User: The target is the ribonuclease VapC from Acidimicrobiia, and the binder is a nanobody, numbered sequentially along its chain.

Target: MSAWPNCVAMSGDQWFLDASAFIKLLVAEPESEELVRLTDGSPLASSDLLRTEARRAVARQPAYVMRSCDELLAGVHKVRLTPALLDRAGRIPGPGLRSLHAIYVACAEQLGDDLAGFVSYDSRQLAAARELGIRTASPGVL

Starting binder: QVQLQESGGGLVQAGGSLRLSCAASGSISSLLTRGWYRQAPGKQREFVAISVYNVTSYAGSVKGRFTISRDNAKNTVYLQMNSLEPEDTAVYYCNVGVFGQEYWGQGTQVTVSA

Backbone model:
């Protein structure tokens, strides 16, 4: 009955990254090569939370990593955290979905037709995004 | 351990062009952050260009004249320098980030004569 989505079902070209996925573009991890391959040539999106989370995550890295973080962040479209978005994030279903993960999912939901997919490596965040009809990906995971 | 070797420097007249190369030893999948810096005599090392993933950024003094690029198959990063000015005279260093570690090349001299 329901077919898996064809190219016709995809309407946007932005890949949405949470903080853990974004860090894989700065610090080489096992998943980094496949993430780069998936997102190469595409615009990147995330939440305004990324401004803080990414920098906190690389704070103990060598100084050039922070410089690289600043430059990559400048090129990412970031969804603003309005009261309406935060209210929506608080209502996203999913037992055990933590607040920051819910905020990223709400940001991705707001982009709607602009989004190619939501990159995450957290099982609860992925489940929540799928329940909302958001295409998901976890490049490099076997 | 990653080792970097710059090449392509030299003497060129103002208005000319040079292409710098920086070849890296090691796995291609590890070259996520690449940059070029330069140091003129008696001055501090300064940023020229950086490439992180698909984002590039340039120092204001070189934007529009310099282009950073790479060839992942050869583990090589490039700096194309056009419309060179005497103020571009410096030793140019490549810099790469690999698995949270930073590596620097030995440098290549660029001299731009009036």
């Amino acid at each position: 009955m329901s077919a898996w989505p064809n190219c016709v079902a995809m309407s946007g070209d932005q890949w949405f990254l949470d903080a853990s996925a974004f860090i894989k573009l700065l610090v080489a991890e096992p998943e980094s090569e496949e993430l780069v391959r998936l997102t190469d040539g595409s615009p990147l999106a995330s939440s305004d939370l990324l401004r803080t989370e990414a920098r906190r995550a690389v704070a103990r890295q060598p100084a050039y990593v922070m410089r690289s973080c600043d430059e990559l962040l400048a090129g990412v479209h970031k969804v603003r955290l309005t009261p309406a978005l935060l209210d929506r994030a608080g209502r996203i279903p999913g037992p055990g979905l933590r607040s920051l993960h819910a905020i990223y999912v709400a940001c991705a939901e707001q982009l709607g037709d602009d989004l190619a997919g939501f990159v995450s490596y957290d099982s609860r965040q992925l489940a929540a995004a799928r329940e909302l009809g958001i295409r998901t990906a976890s490049p490099g995971v076997l | 351990q990653v080792q970097l070797q710059e090449s392509g420097g030299g003497l060129v007249q103002a208005g000319g062009s040079l292409r710098l190369s920086c070849a890296a030893s090691g796995s291609i999948s590890s070259l996520l952050t690449r940059g070029w810096y330069r140091q003129a005599p008696g001055k501090q090392r300064e940023f020229v260009a950086i490439s992180v993933y698909n984002v590039t950024s340039y120092a204001g003094s070189v934007k529009g004249r310099f282009t950073i690029s790479r060839d992942n198959a050869k583990n090589t990063v490039y700096l194309q320098m056009n419309s060179l000015e005497p103020e571009d005279t410096a030793v140019y260093y490549c810099n790469v980030g690999v698995f949270g570690q930073e590596y620097w090349g030995q440098g290549t001299q660029v001299t731009v004569s009036a």

Where is the site?

Reply: It is mostly helical, spanning target residues around L25 to L44 and Y64 to L72. Structures and effects on binding are all predicted by a model, with nothing measured.

User: The first trial makes L32K in CDR1 and V52P and V55R in CDR2. The old residues touch target A28, S68 and E71, respectively. Should I expect binding to stay intact or change?

Reply: Expect a change for the worse. No reliable placement emerges for the variant. Two new charges and a rigid proline replace hydrophobic contacts, and any could be responsible. The start remains the parent sequence.

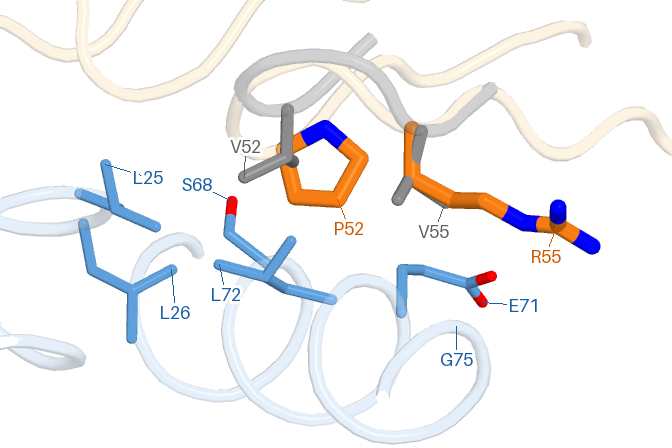
V55R and V52P overlaid on the earlier pose near target S68, E71 and L72, with old side chains gray, new ones orange and target residues blue. Only one of the repeated predictions is pictured each time, with dashes for its possible hydrogen bonds; a bond that most other predictions lack is treated as absent in the text.

User: Next come L31P, L32V and, in CDR3, F99N. L31 has no steady contact, while L32 and F99 touch target A28. Does this variant hold on as well?

Reply: Yes, it is predicted to hold on far better, and becomes the parent sequence. P31 nestles against target L25, L26, V27 and A28, while V32 has no steady contact and N99 hardly any. Binder I50 gains target E71, and G100 a backbone hydrogen bond to target Y64. Proline plausibly suits that hydrophobic patch, but no change is isolated.

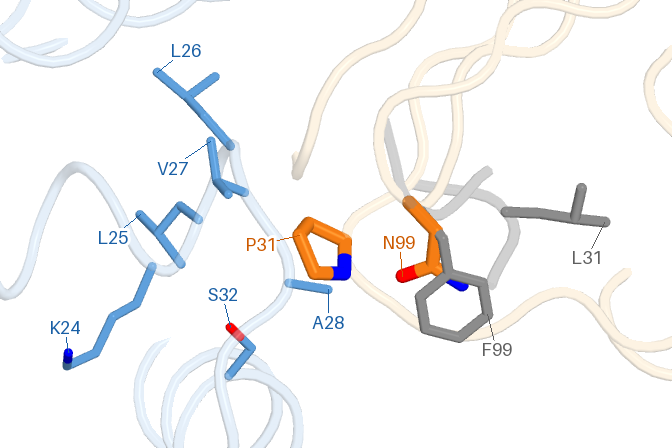
L31P and F99N near target L25 to A28, with the old binder overlaid on the new pose.

User: P31N alone replaces that proline on target L25 to A28. What is the expected outcome?

Reply: Binding is likely much impaired relative to the parent sequence. N31 keeps only target A28, binder T33 loses its hydrogen bond to target S68, and binder Y53 loses contact with target T39. A polar amide probably suits this greasy patch poorly.

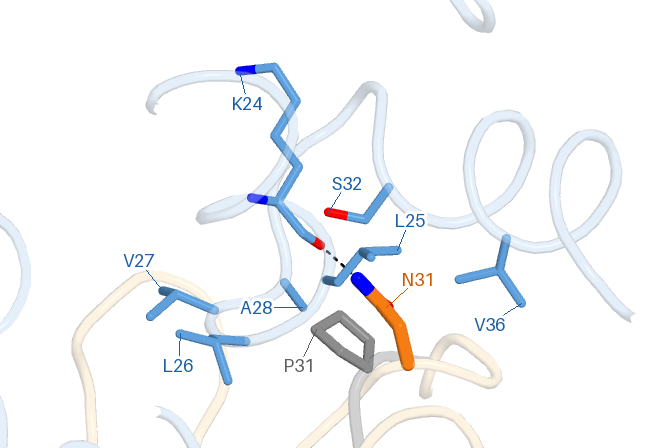
P31N beside target L25, L26, V27 and A28.

User: Y53 in CDR2 touches target L25, V36, T39, L44 and L72, and hydrogen-bonds to T39. What happens with Y53E?

Reply: Binding probably deteriorates. E53 touches only target V36. Binder Y37 gains target R67 and E71, but T33 loses target Y64 and S68. A carboxylate seems a poor substitute for a ring in this largely hydrophobic pocket.

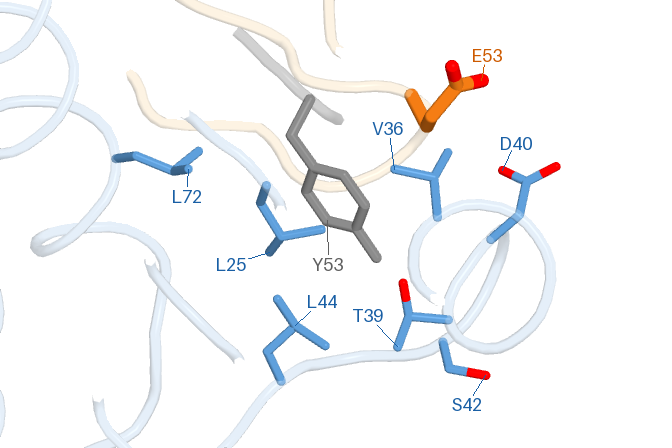
Y53E among target L25, V36, T39, L44 and L72.

User: Now take I50S, N54D and E102D. I50 touches target E71, N54 grazes target D40 to S42, and E102 in CDR3 touches target Y64 and forms a salt bridge with R67. True or false: the variant binds less tightly?

Reply: True, it is predicted to bind far less tightly. The pose shifts: S50 meets target Y64, D54 grazes L72, and D102 meets P62 without the salt bridge. Binder P31 leaves target L25 to V27. Shortening positions 50 and 102 may remove support, though the three changes cannot be separated.

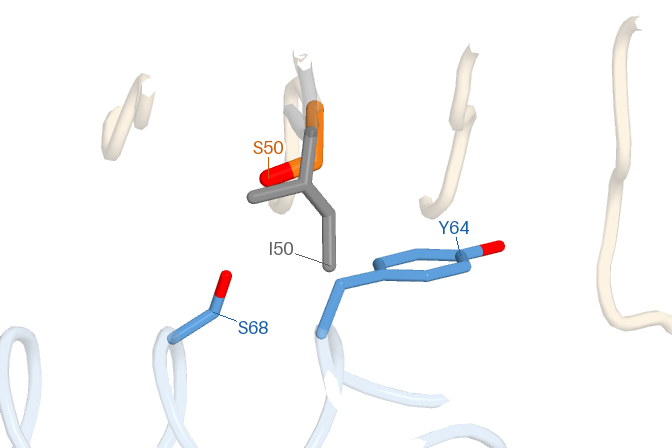
I50S near target Y64 and S68, with the old binder overlaid on the new pose.

User: I50 rests against target E71, and Q101 only brushes target Y64. With I50N and Q101E, would the complex be more or less stable?

Reply: Less stable, by prediction. Both new residues keep the same partners, so the contacts do not explain the decline.

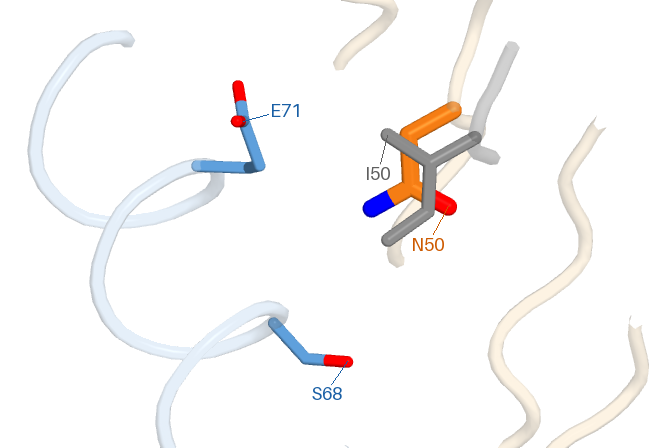
I50N beside target S68 and E71.

User: V98 and G100 in CDR3 both make backbone hydrogen bonds to target Y64. Should I expect V98P with G100K to leave binding intact?

Reply: No, expect it to get much worse. Both bonds vanish, P98 meets target V27 and V65, and K100 finds no steady partner. Proline lacks a backbone NH and lysine is less conformationally permissive than glycine, so either could distort the loop.

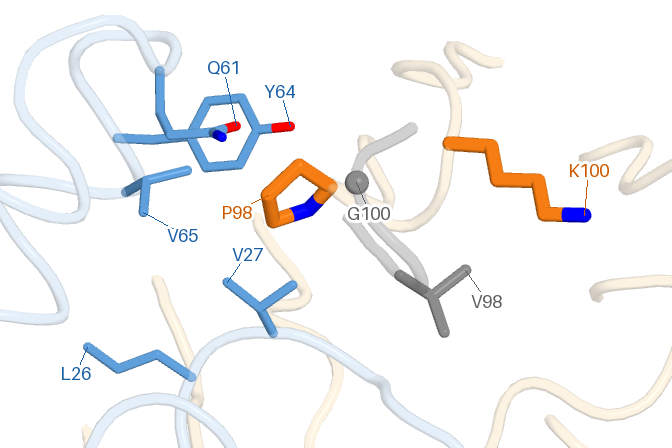
V98P and G100K near target V27, Y64 and V65, with the old binder overlaid on the new pose.

User: S57 in CDR2 hydrogen-bonds to target E71, G97 grazes target Y64, and N99 grazes A28 and Y64. Does a variant with S57L, G97A and N99D hold on as well?

Reply: No, its predicted hold is far weaker, and the model cannot dock it with confidence. Leucine lacks serine's hydrogen-bonding hydroxyl, which may matter, but the CDR3 changes could also contribute.

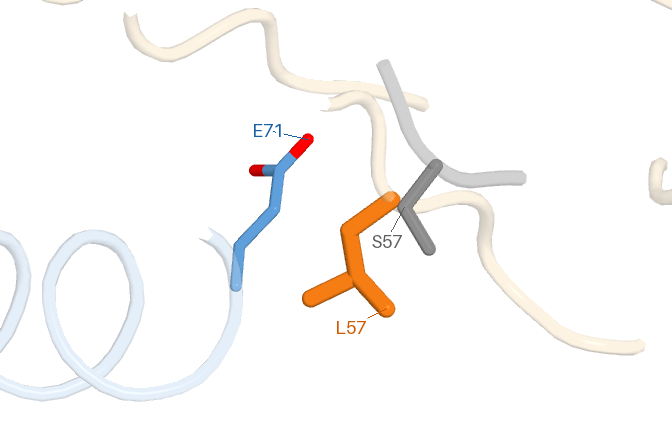
S57L beside target E71.

User: P31 covers target L25 to A28, while T33 touches target Y64 and hydrogen-bonds to S68. What is the expected outcome of P31L with T33N?

Reply: Binding is likely much impaired. L31 makes no steady contact, as in the starting binder. N33 keeps target Y64 without the S68 bond, and binder Y53 loses target L44 and L72. Leucine may be too long for the patch, although T33N could share the blame.

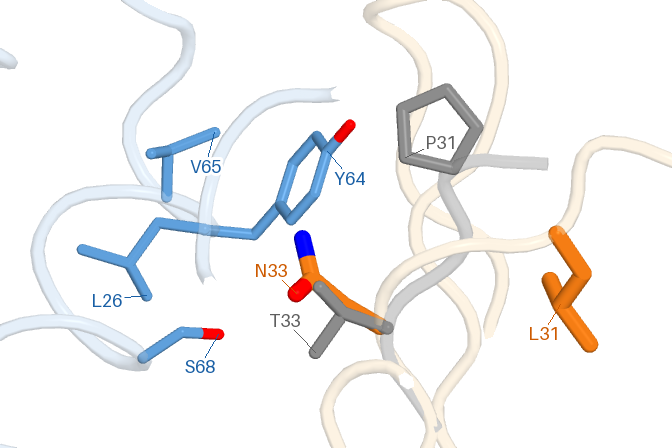
P31L and T33N near target L26, Y64 and S68, with the old binder overlaid on the new pose.

User: Y53 fills the pocket by target T39, N99 grazes target A28 and Y64, and G100's backbone bonds to Y64. What happens with Y53L, N99V and G100I?

Reply: Binding probably deteriorates sharply, and no dependable pose is found. Losing the hydrogen-bonding ring could hurt, as could crowding CDR3 with branched side chains.

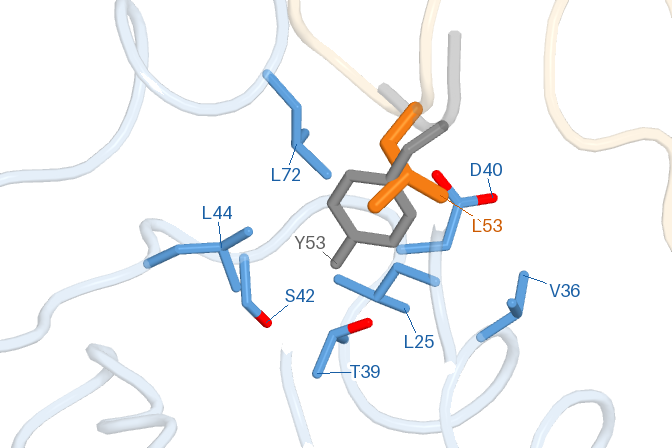
Y53L among target L25, V36, T39 and L72.

User: V55 now touches target L72, while N95 and G97 barely reach target R67 and Y64, respectively. True or false: V55L, N95I and G97R together weaken binding?

Reply: True, and the predicted loss is large. The pose is too uncertain to show contacts. A bulky arginine replacing glycine might disturb CDR3, but this trial cannot single it out.

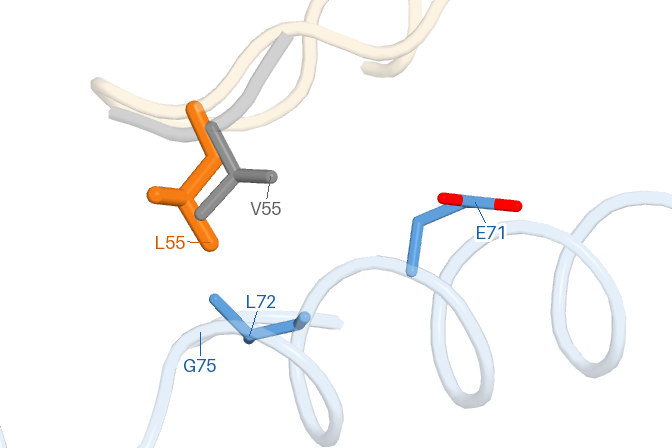
V55L overlaid on the earlier pose near target E71, L72 and G75.

User: P31 lies against target L25 to A28, and E102 touches target Y64 and pairs with R67. With P31V and E102L, would the complex be more or less stable?

Reply: More stable, in the prediction, so this becomes the parent sequence. V31 keeps the whole patch, and L102 keeps target Y64 without the salt bridge. Compact valine seems to fit where proline does, and leucine may suit the aromatic ring, though neither earns separate credit.

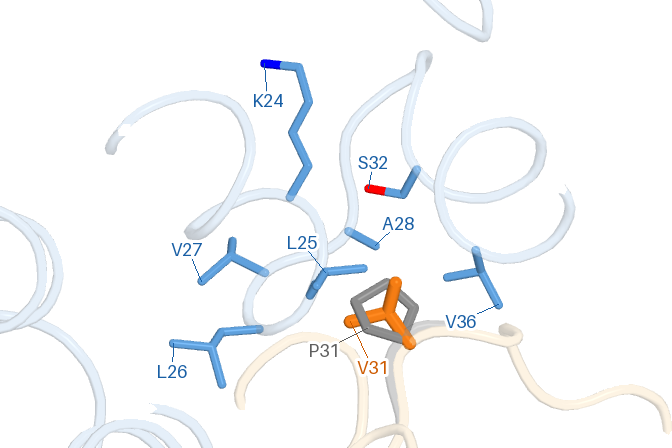
P31V beside target L25, L26, V27 and A28.

User: G100's backbone bonds to target Y64, and L102 leans on the same residue. Should I expect G100S with L102I to change binding?

Reply: Yes, expect a large change for the worse. The pose moves, S100 only skims target V27 to E29 and Q61, and I102 has no steady contact. Binder V31 also loses target L26 to A28. Position 100 may need glycine, but every replacement so far comes with other changes.

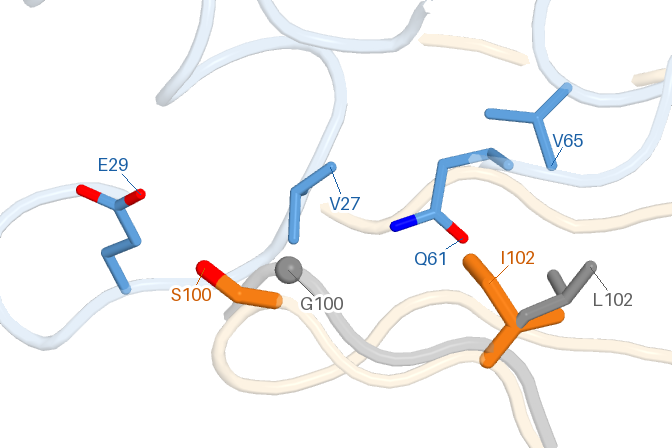
G100S and L102I near target V27, E29 and Q61, with the old binder overlaid on the new pose.

User: Y53 contacts target L25, V36, T39, L44 and L72, with hydrogen bonds to T39. Does the Y53H variant hold on as well?

Reply: Yes, and even better by prediction, making it the parent sequence. H53 gives up target L44 and the bond to T39's backbone, but keeps the rest. Binder V52 gains target L72, and N54 hydrogen-bonds to the backbone of target S42. The smaller ring may let CDR2 settle closer.

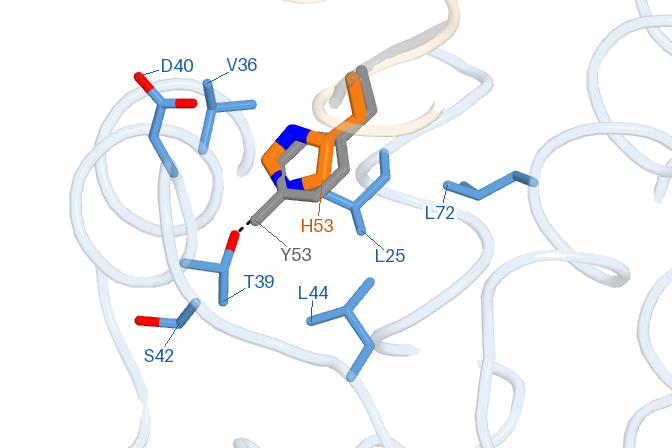
Y53H among target L25, V36, T39, L44 and L72.

User: In CDR1, S29 grazes target A28 and S30 touches target V36. What is the expected outcome of S29Y with S30M?

Reply: Binding is likely impaired. Y29 reaches target V36 and R37, and M30 reaches A28, S32 and E33, but binder V31 loses target L26 to A28. The added bulk may pry valine off its patch.

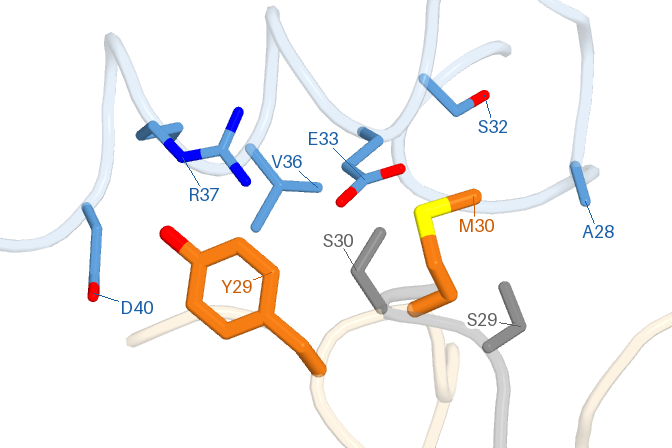
S29Y and S30M near target A28, E33, V36 and R37.

User: Which design is best overall?

Reply: The one carrying L31V, L32V, Y53H, F99N and E102L. It is predicted to bind far better than the start, with a confidently modelled interface.

Final binder: QVQLQESGGGLVQAGGSLRLSCAASGSISSVVTRGWYRQAPGKQREFVAISVHNVTSYAGSVKGRFTISRDNAKNTVYLQMNSLEPEDTAVYYCNVGVNGQLYWGQGTQVTVSA

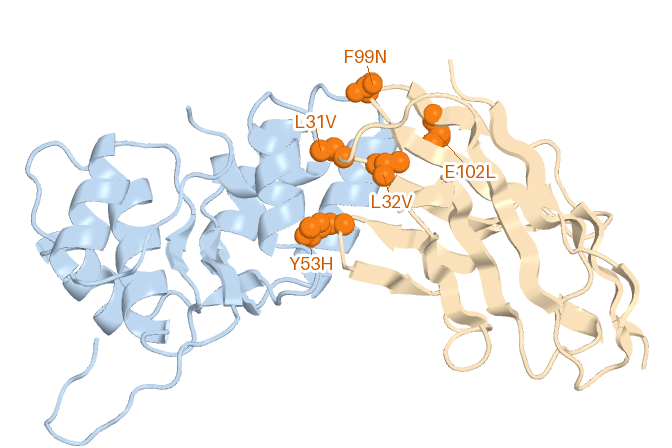
The final complex, with the target pale blue, the binder pale orange and side chains that differ from the start as orange spheres.

User: What does this target want from a binder?

Reply: The predictions favor a compact nonpolar residue, valine or proline, at binder position 31 against target L26 to A28. At 53 they favor a hydrogen-bonding ring, histidine over tyrosine, among target L25, V36, T39 and L72. Target Y64 takes backbone hydrogen bonds from binder V98 and G100, plus hydrophobic contact from L102.

Binder I50, V52 and V55 supply nonpolar contacts along target S68 to G75, while the hydroxyls of T33 and S57 suit target S68 and E71. Binder N54 bonds to target S42, and framework R70 pairs with target D40.

The clearest things to avoid are asparagine at 31 and glutamate at 53. Bulk at 29 and 30, and replacing glycine 97 or 100, also look unfavorable, though that evidence comes only from combined changes.